# Editing a nanobody against a Polyporales DRBM domain-containing protein

The target is a DRBM domain-containing protein from Polyporales.

Target sequence: MAFPAAPPGTANSFFDRTGTHRFENPDHGGRKYLPQVNEWSVGTITWVCERSGGFDHLPQWDAYPVWRGEELKQFHASGQSKQRAKEDAAKKMATSGHC

Starting nanobody, numbered sequentially rather than by an antibody scheme: QVQLVESGGGSVQAGGSLRLSCAASGNVRSIYLLGWFRQAPGKEREGVAALSKFLDRTYYADSVKGRFTVSLDNAKNTVYLQMNSLKPEDTALYYCAASTPREISNQLDEKDYNYWGQGTQVTVSA

In silico complex, binder last:
Amino acid sequence: MAFPAAPPGTANSFFDRTGTHRFENPDHGGRKYLPQVNEWSVGTITWVCERSGGFDHLPQWDAYPVWRGEELKQFHASGQSKQRAKEDAAKKMATSGHC
Amino acid sequence: QVQLVESGGGSVQAGGSLRLSCAASGNVRSIYLLGWFRQAPGKEREGVAALSKFLDRTYYADSVKGRFTVSLDNAKNTVYLQMNSLKPEDTALYYCAASTPREISNQLDEKDYNYWGQGTQVTVSA
Repeated sequence: MAFPAAPPGTANSFFDRTGTHRFENPDHGGRKYLPQVNEWSVGTITWVCERSGGFDHLPQWDAYPVWRGEELKQFHASGQSKQRAKEDAAKKMATSGHC
Repeated sequence: QVQLVESGGGSVQAGGSLRLSCAASGNVRSIYLLGWFRQAPGKEREGVAALSKFLDRTYYADSVKGRFTVSLDNAKNTVYLQMNSLKPEDTALYYCAASTPREISNQLDEKDYNYWGQGTQVTVSA
């Protein structure tokens, strides 16, 4: 049975990680962050996304990632569509230094 | 693995008030969205009010805006529905519901809720 990498710590938070993954930069011809973050996580992200306000023709959507059950509300983003809100939240996660 | 128990239903004359309670237990930290729904006889169940735990945002059906208020007591894991200026049209079986984190297009759509209470009857007489 393998010994854990760290003996009794308080939490295995996303923010306890030292990020090693390099993401492509969409601003320099790279892929969007959302698909890259999804790939990096190997299916362990659930995206929370809700329409939270605005008018029908000018809506407000909010999104944030839940990674391995941890709600990463610090990466919350808003946009006029679900996809825009998720992409901007993924950018915050991808550039956090913890992936 | 979340249990919801409603209470506070009863009979009241039009213009009166009632406060419904919904106590949540079990894996309550997994709850993202809490909602109140109602079903009058012969009608489909409809969303009444909802509270998102993200920034404590609230949502209301047009028919209850200004009269009903949803609130949350995190210490007691209990959501409330304060119903003021009640009308005979508010007569219904009222349900508490909860949802885990997910994509939500409409906080008053029952399809987005995966835990349900048993319901509590509210009767408003003319």

All structures and outcomes here are computed predictions, unverified by measurement.

## Candidate 1

The edits are R to Q at position 57 (CDR2) and R to K at position 102 (CDR3). R57 hydrogen-bonds to target S52 and forms a salt bridge with target D62, while R102 grazes target W47, V48 and C49. The predicted outcome is no real change in binding, so the starting design remains the current lead. Q57 has no lasting contact and K102 only brushes C49. New packing by binder F54 and L55 may offset the lost bridge.

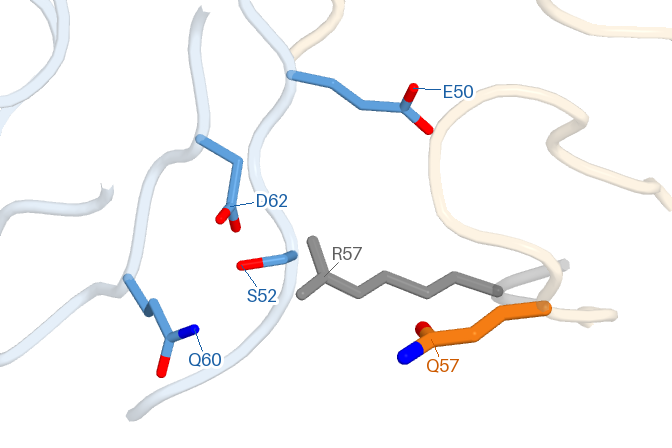
R to Q at position 57 near target E50, S52, Q60 and D62, with the old side chain gray, the new one orange and target residues blue. Here and below, any dashes link polar atoms that lie close in one sampled model; the discussion ignores those that don't recur across predictions.

## Candidate 2

The edit is E to Y at position 103 (CDR3). E103 lies against target C49 and forms salt bridges with target K82 and K86. Carrying it, the binder forms a weaker predicted interaction than the current lead. No reliable pose emerges, perhaps because neutral tyrosine cannot balance the lysines' charge.

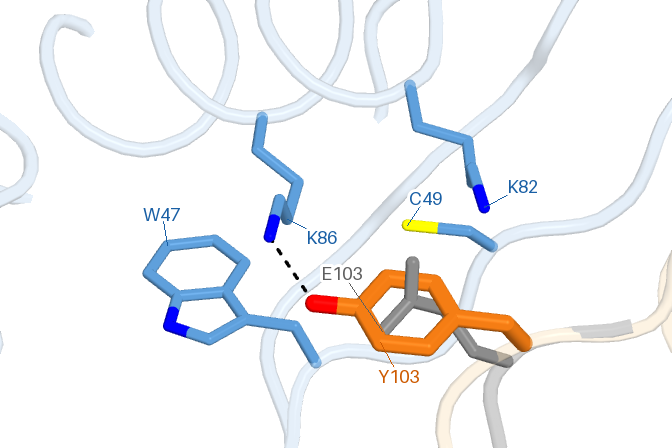
E to Y at position 103, with target W47, C49, K82 and K86.

## Candidate 3

The edit is F to L at position 54 (CDR2), whose ring rests on target Y64, K73 and H76. Once it is made, the binder is expected to grip more loosely than the current lead. Its placement is uncertain; leucine probably cannot replace a broad, flat ring among aromatic neighbors.

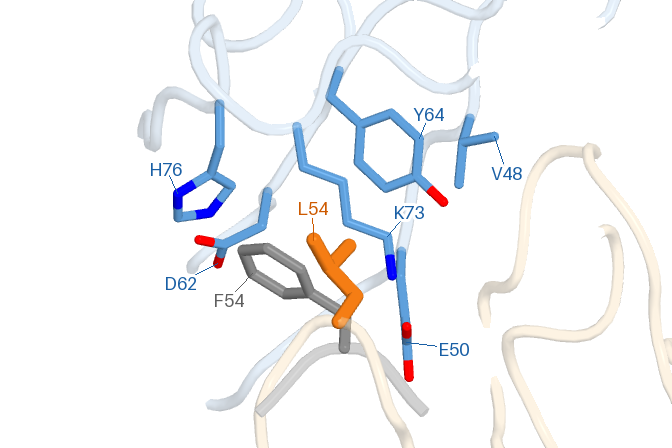
F to L at position 54, with target V48, E50, D62, Y64, K73 and H76.

## Candidate 4

The edits are S to R at position 52 (CDR2) and S to V at position 105 (CDR3). Binder S52 hydrogen-bonds to target E50, and S105 skims target R51, W61 and K82. The predicted outcome is a loss of binding, with no dependable pose. Arginine may be too large for the serine's place, though either edit could be responsible.

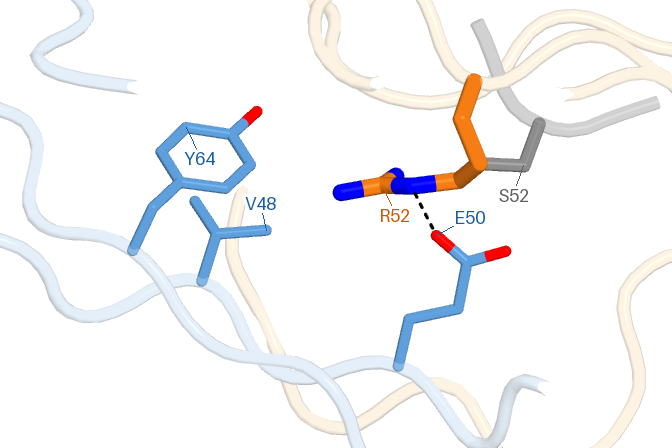
S to R at position 52, with target V48, E50 and Y64.

## Candidate 5

The edit is Y to R at position 32 (CDR1). Y32 touches target V48 and hydrogen-bonds to target E50. Carrying it, the binder forms a stronger predicted interaction and becomes the current lead. R32 hydrogen-bonds to target Y64 and makes a salt bridge with target E71, which likely outweighs repulsion from target K73. Binder F54 and L55 gain packing, while R57 loses its contacts.

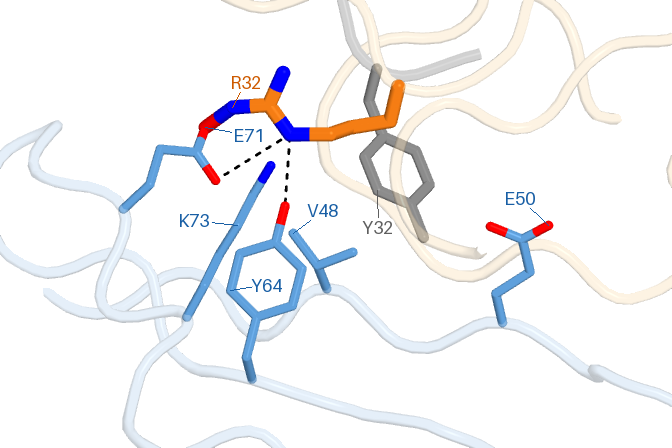
Y to R at position 32, with target V48, E50, Y64, E71 and K73.

## Candidate 6

The edit is K to L at position 53 (CDR2), where lysine has no stable partner. Once it is made, the binder is expected to grip more tightly, and this becomes the current lead. L53 and binder L72 meet target A2, binder L51 meets target M1, and binder N74 hydrogen-bonds to the backbone of target F3. An uncharged, hydrophobic surface seems to accommodate the target's nonpolar N-terminus.

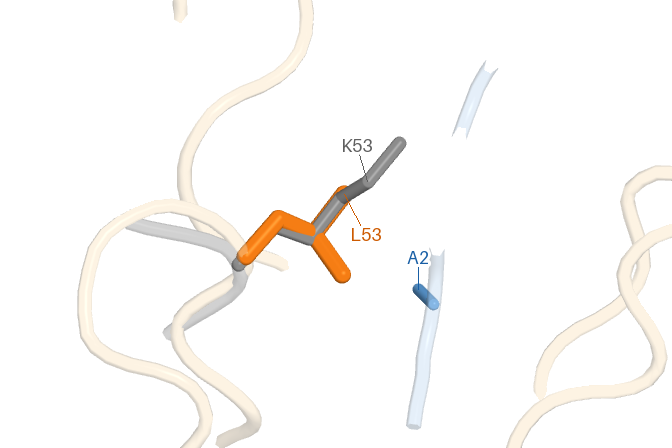
K to L at position 53, with target A2.

## Candidate 7

The edits are F to L at position 54 and E to F at position 103. F54 now covers target V48, E50, D62, A63, Y64 and H76, while E103 touches target W61 and pairs with target K82. The predicted outcome is a large loss of binding, without a credible pose. Removing both the ring and the charge probably compounds the setbacks seen at each position.

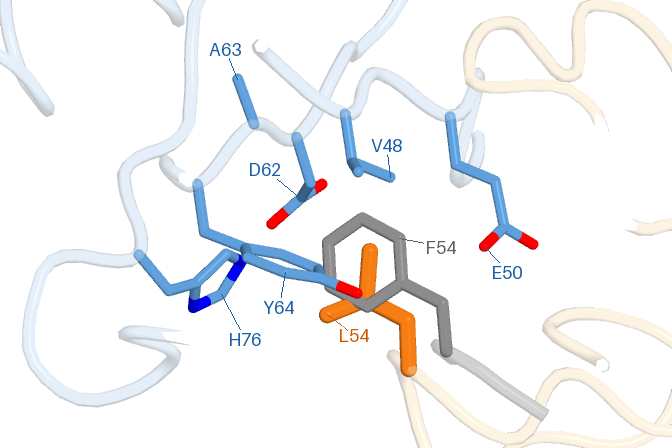
F to L at position 54, with target V48, E50, D62, A63, Y64 and H76.

## Candidate 8

The edit is F to R at position 54, replacing the ring on that same patch. Carrying it, the binder forms a much weaker predicted interaction than the current lead and finds no settled pose. Despite target E50 and D62 nearby, the site appears to need aromatic packing more than positive charge.

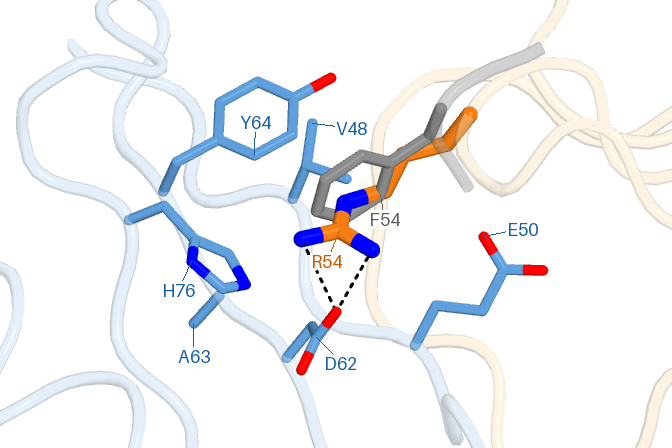
F to R at position 54, with target V48, E50, D62, A63, Y64 and H76.

## Candidate 9

The edit is L to M at position 51 (CDR2), which touches target M1. Once it is made, the binder is expected to grip about as tightly as the current lead, which stays. M51 holds no lasting contact, suggesting that this one contributes little.

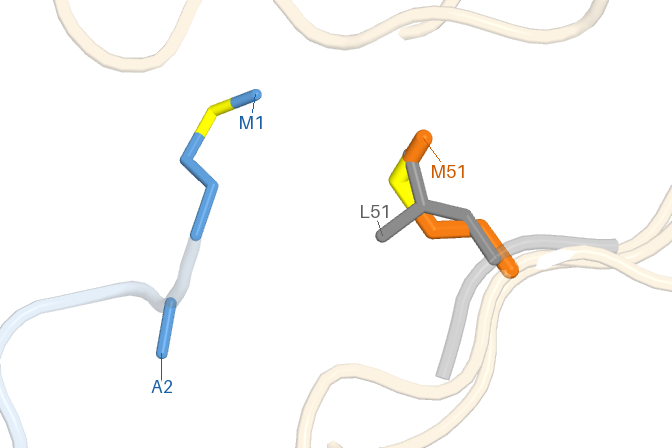
L to M at position 51, with target M1 and A2.

## Candidate 10

The edits are L to I at position 51 and I to L at position 104 (CDR3). L51 meets target M1; I104 rests on target E50 and forms backbone hydrogen bonds with target C49 and R51. The predicted outcome is a large loss of binding, with no trustworthy pose. Shifting the side-chain branches may disturb the backbone, but the edits' effects cannot be separated.

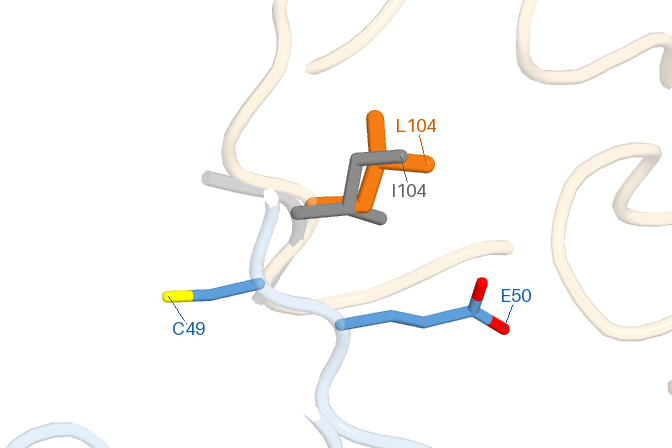
I to L at position 104, with target C49 and E50.

## Candidate 11

The edits are L to K at position 53 and D to G at position 56 (CDR2). L53 touches target A2, and D56 grazes target M1. Carrying them, the binder forms a weaker predicted interaction than the current lead. Neither new residue holds a contact, and binder L51, L72 and N74 release the target's N-terminus. This mirrors candidate 6 and implicates lysine, although glycine may contribute.

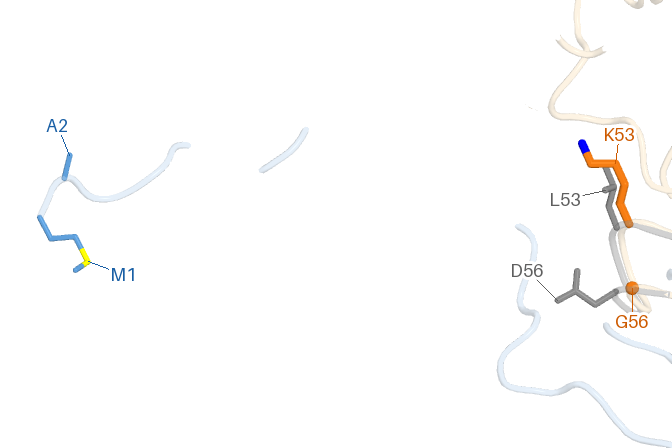
L to K at position 53 and D to G at position 56, with target M1 and A2.

## Candidate 12

The edit is R to F at position 32, where arginine bonds with target Y64 and E71. Once it is made, the binder is expected to grip more loosely than the current lead. F32 lies against target V48, and CDR3 gains contacts, but these apparently cannot replace the polar links.

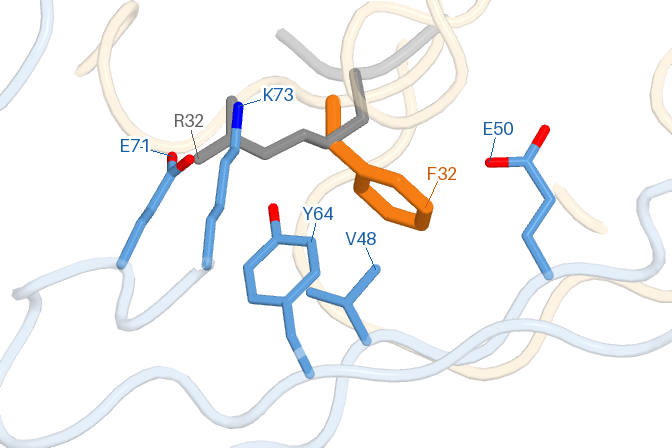
R to F at position 32, with target V48, E50, Y64, E71 and K73.

## Candidate 13

The edits are P to G at position 101 and S to R at position 105, both in CDR3. P101 touches target V48, and S105 brushes target R51 and W61. The predicted outcome is a gain in binding, making this the current lead. G101 has no steady partner, while R105 lies against W61 despite the like charge of target K82. Binder L53 gains a backbone hydrogen bond to target K73. Either new packing or a more flexible loop could explain the gain.

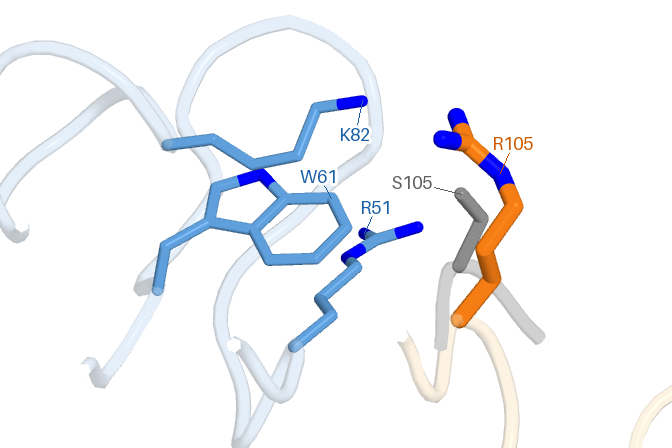
S to R at position 105, with target R51, W61 and K82.

## Candidate 14

The edits are L to M at position 53 and I to L at position 104. L53 now touches target F3 and P4, while I104 pairs with the target strand at C49 and R51. Carrying them, the binder forms a weaker predicted interaction than the current lead. L104 keeps isoleucine's contacts, but M53 retains only the backbone bond to target K73. Lost N-terminal packing is a plausible cause, though neither edit is isolated.

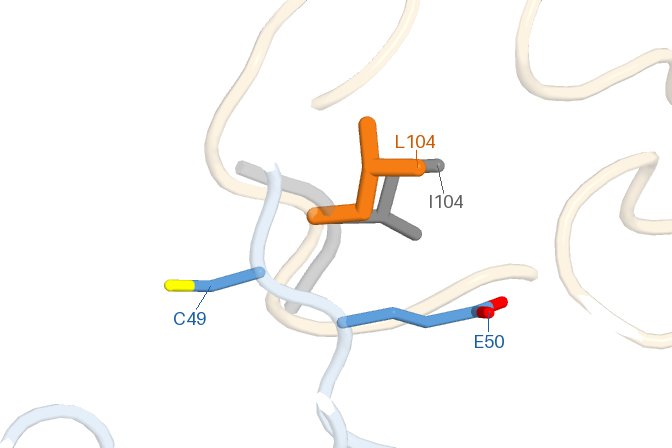
I to L at position 104, with target C49 and E50.

## Candidate 15

The edit is Q to R at position 107 (CDR3). Q107 hydrogen-bonds to target E50 and the backbone of target R51. Once it is made, the binder is expected to grip more loosely than the current lead. R107 keeps the backbone bond and forms a salt bridge with E50, so its own contacts do not explain the loss. Its bulk may shift the binder, as F54 leaves target V48 and N74 leaves target A2.

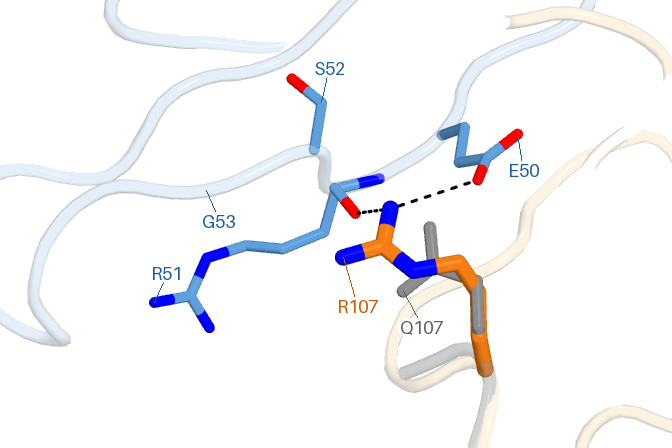
Q to R at position 107, with target E50, R51, S52 and G53.

## Candidate 16

The edit is R to S at position 32. R32 now touches target V48 and pairs with target E71. The predicted outcome is a large loss of binding, with no reliable pose. Serine presumably supplies neither the charge nor the packing, whereas phenylalanine kept the latter.

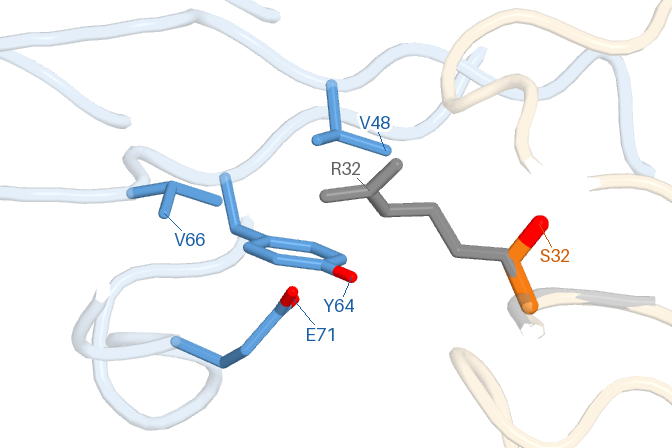
R to S at position 32, laid onto the earlier design's pose, with target V48, Y64, V66 and E71.

## Candidate 17

The edits are G to L at position 101 and R to Y at position 102. G101 has no stable contact; R102 touches target T46 and pairs backbones with target C49. Carrying them, the binder forms a stronger predicted interaction and becomes the current lead. Y102 keeps those contacts and adds target V48, while binder L55 regains target E50 and S52. The ring may cover the strand better, but L101, though without a steady partner, could help shape the loop.

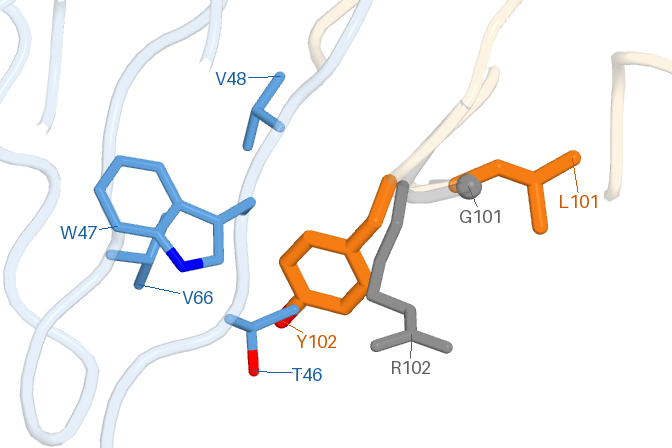
R to Y at position 102 and G to L at position 101, with target T46, W47, V48 and V66.

## Candidate 18

The edit is S to Y at position 52, where serine hydrogen-bonds to target E50. Once it is made, the binder is expected to grip far more loosely than the current lead, and its pose is unresolved. As with arginine here, a large side chain probably crowds the site.

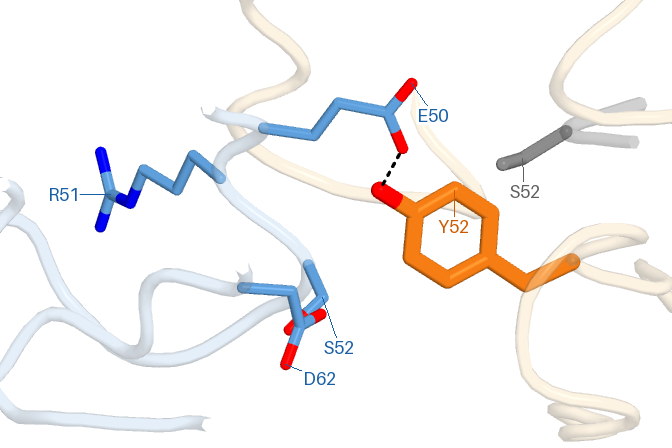
S to Y at position 52, with target E50, R51, S52 and D62.

## What this target wants

The best design is candidate 17, which differs from the start at R32, L53, L101, Y102 and R105. Its interface is confidently modelled, and its predicted binding is far stronger.

Final sequence: QVQLVESGGGSVQAGGSLRLSCAASGNVRSIRLLGWFRQAPGKEREGVAALSLFLDRTYYADSVKGRFTVSLDNAKNTVYLQMNSLKPEDTALYYCAASTLYEIRNQLDEKDYNYWGQGTQVTVSA

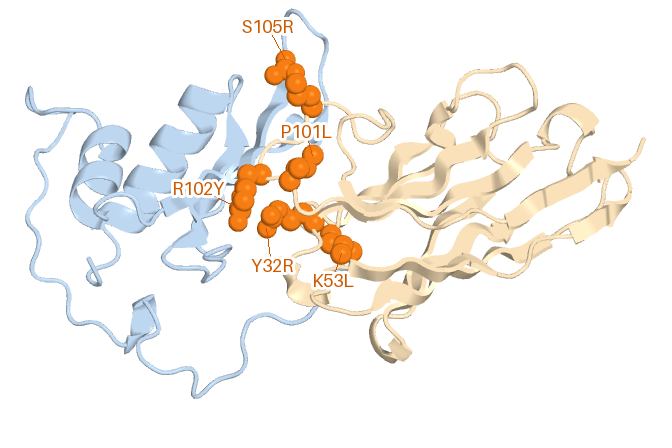
The whole final complex, with the target pale blue, the binder pale orange and side chains that differ from the start as orange spheres.

The predictions favor a binder that pairs its CDR3 backbone, at positions 102 and 104, with the target strand at C49 and R51. They favor an aromatic ring at 54 over the patch around target V48 and Y64, arginine at 32 for target E71, and an acid at 103 for target K82. Small, polar serine at 52 and neutral glutamine at 107 suit target E50, while leucine at 53 suits the nonpolar N-terminus. Binder L101, Y102 and R105 arrived in paired edits, so their individual value is uncertain, as is the need for isoleucine at 104.

The predictions argue against bulk at 52, lysine at 53, aromatics at 103, and giving up the ring at 54 or the charge at 32. Nor is a nearby target acid enough to justify arginine, which helps at 32 but lowers predicted binding at 54 and 107.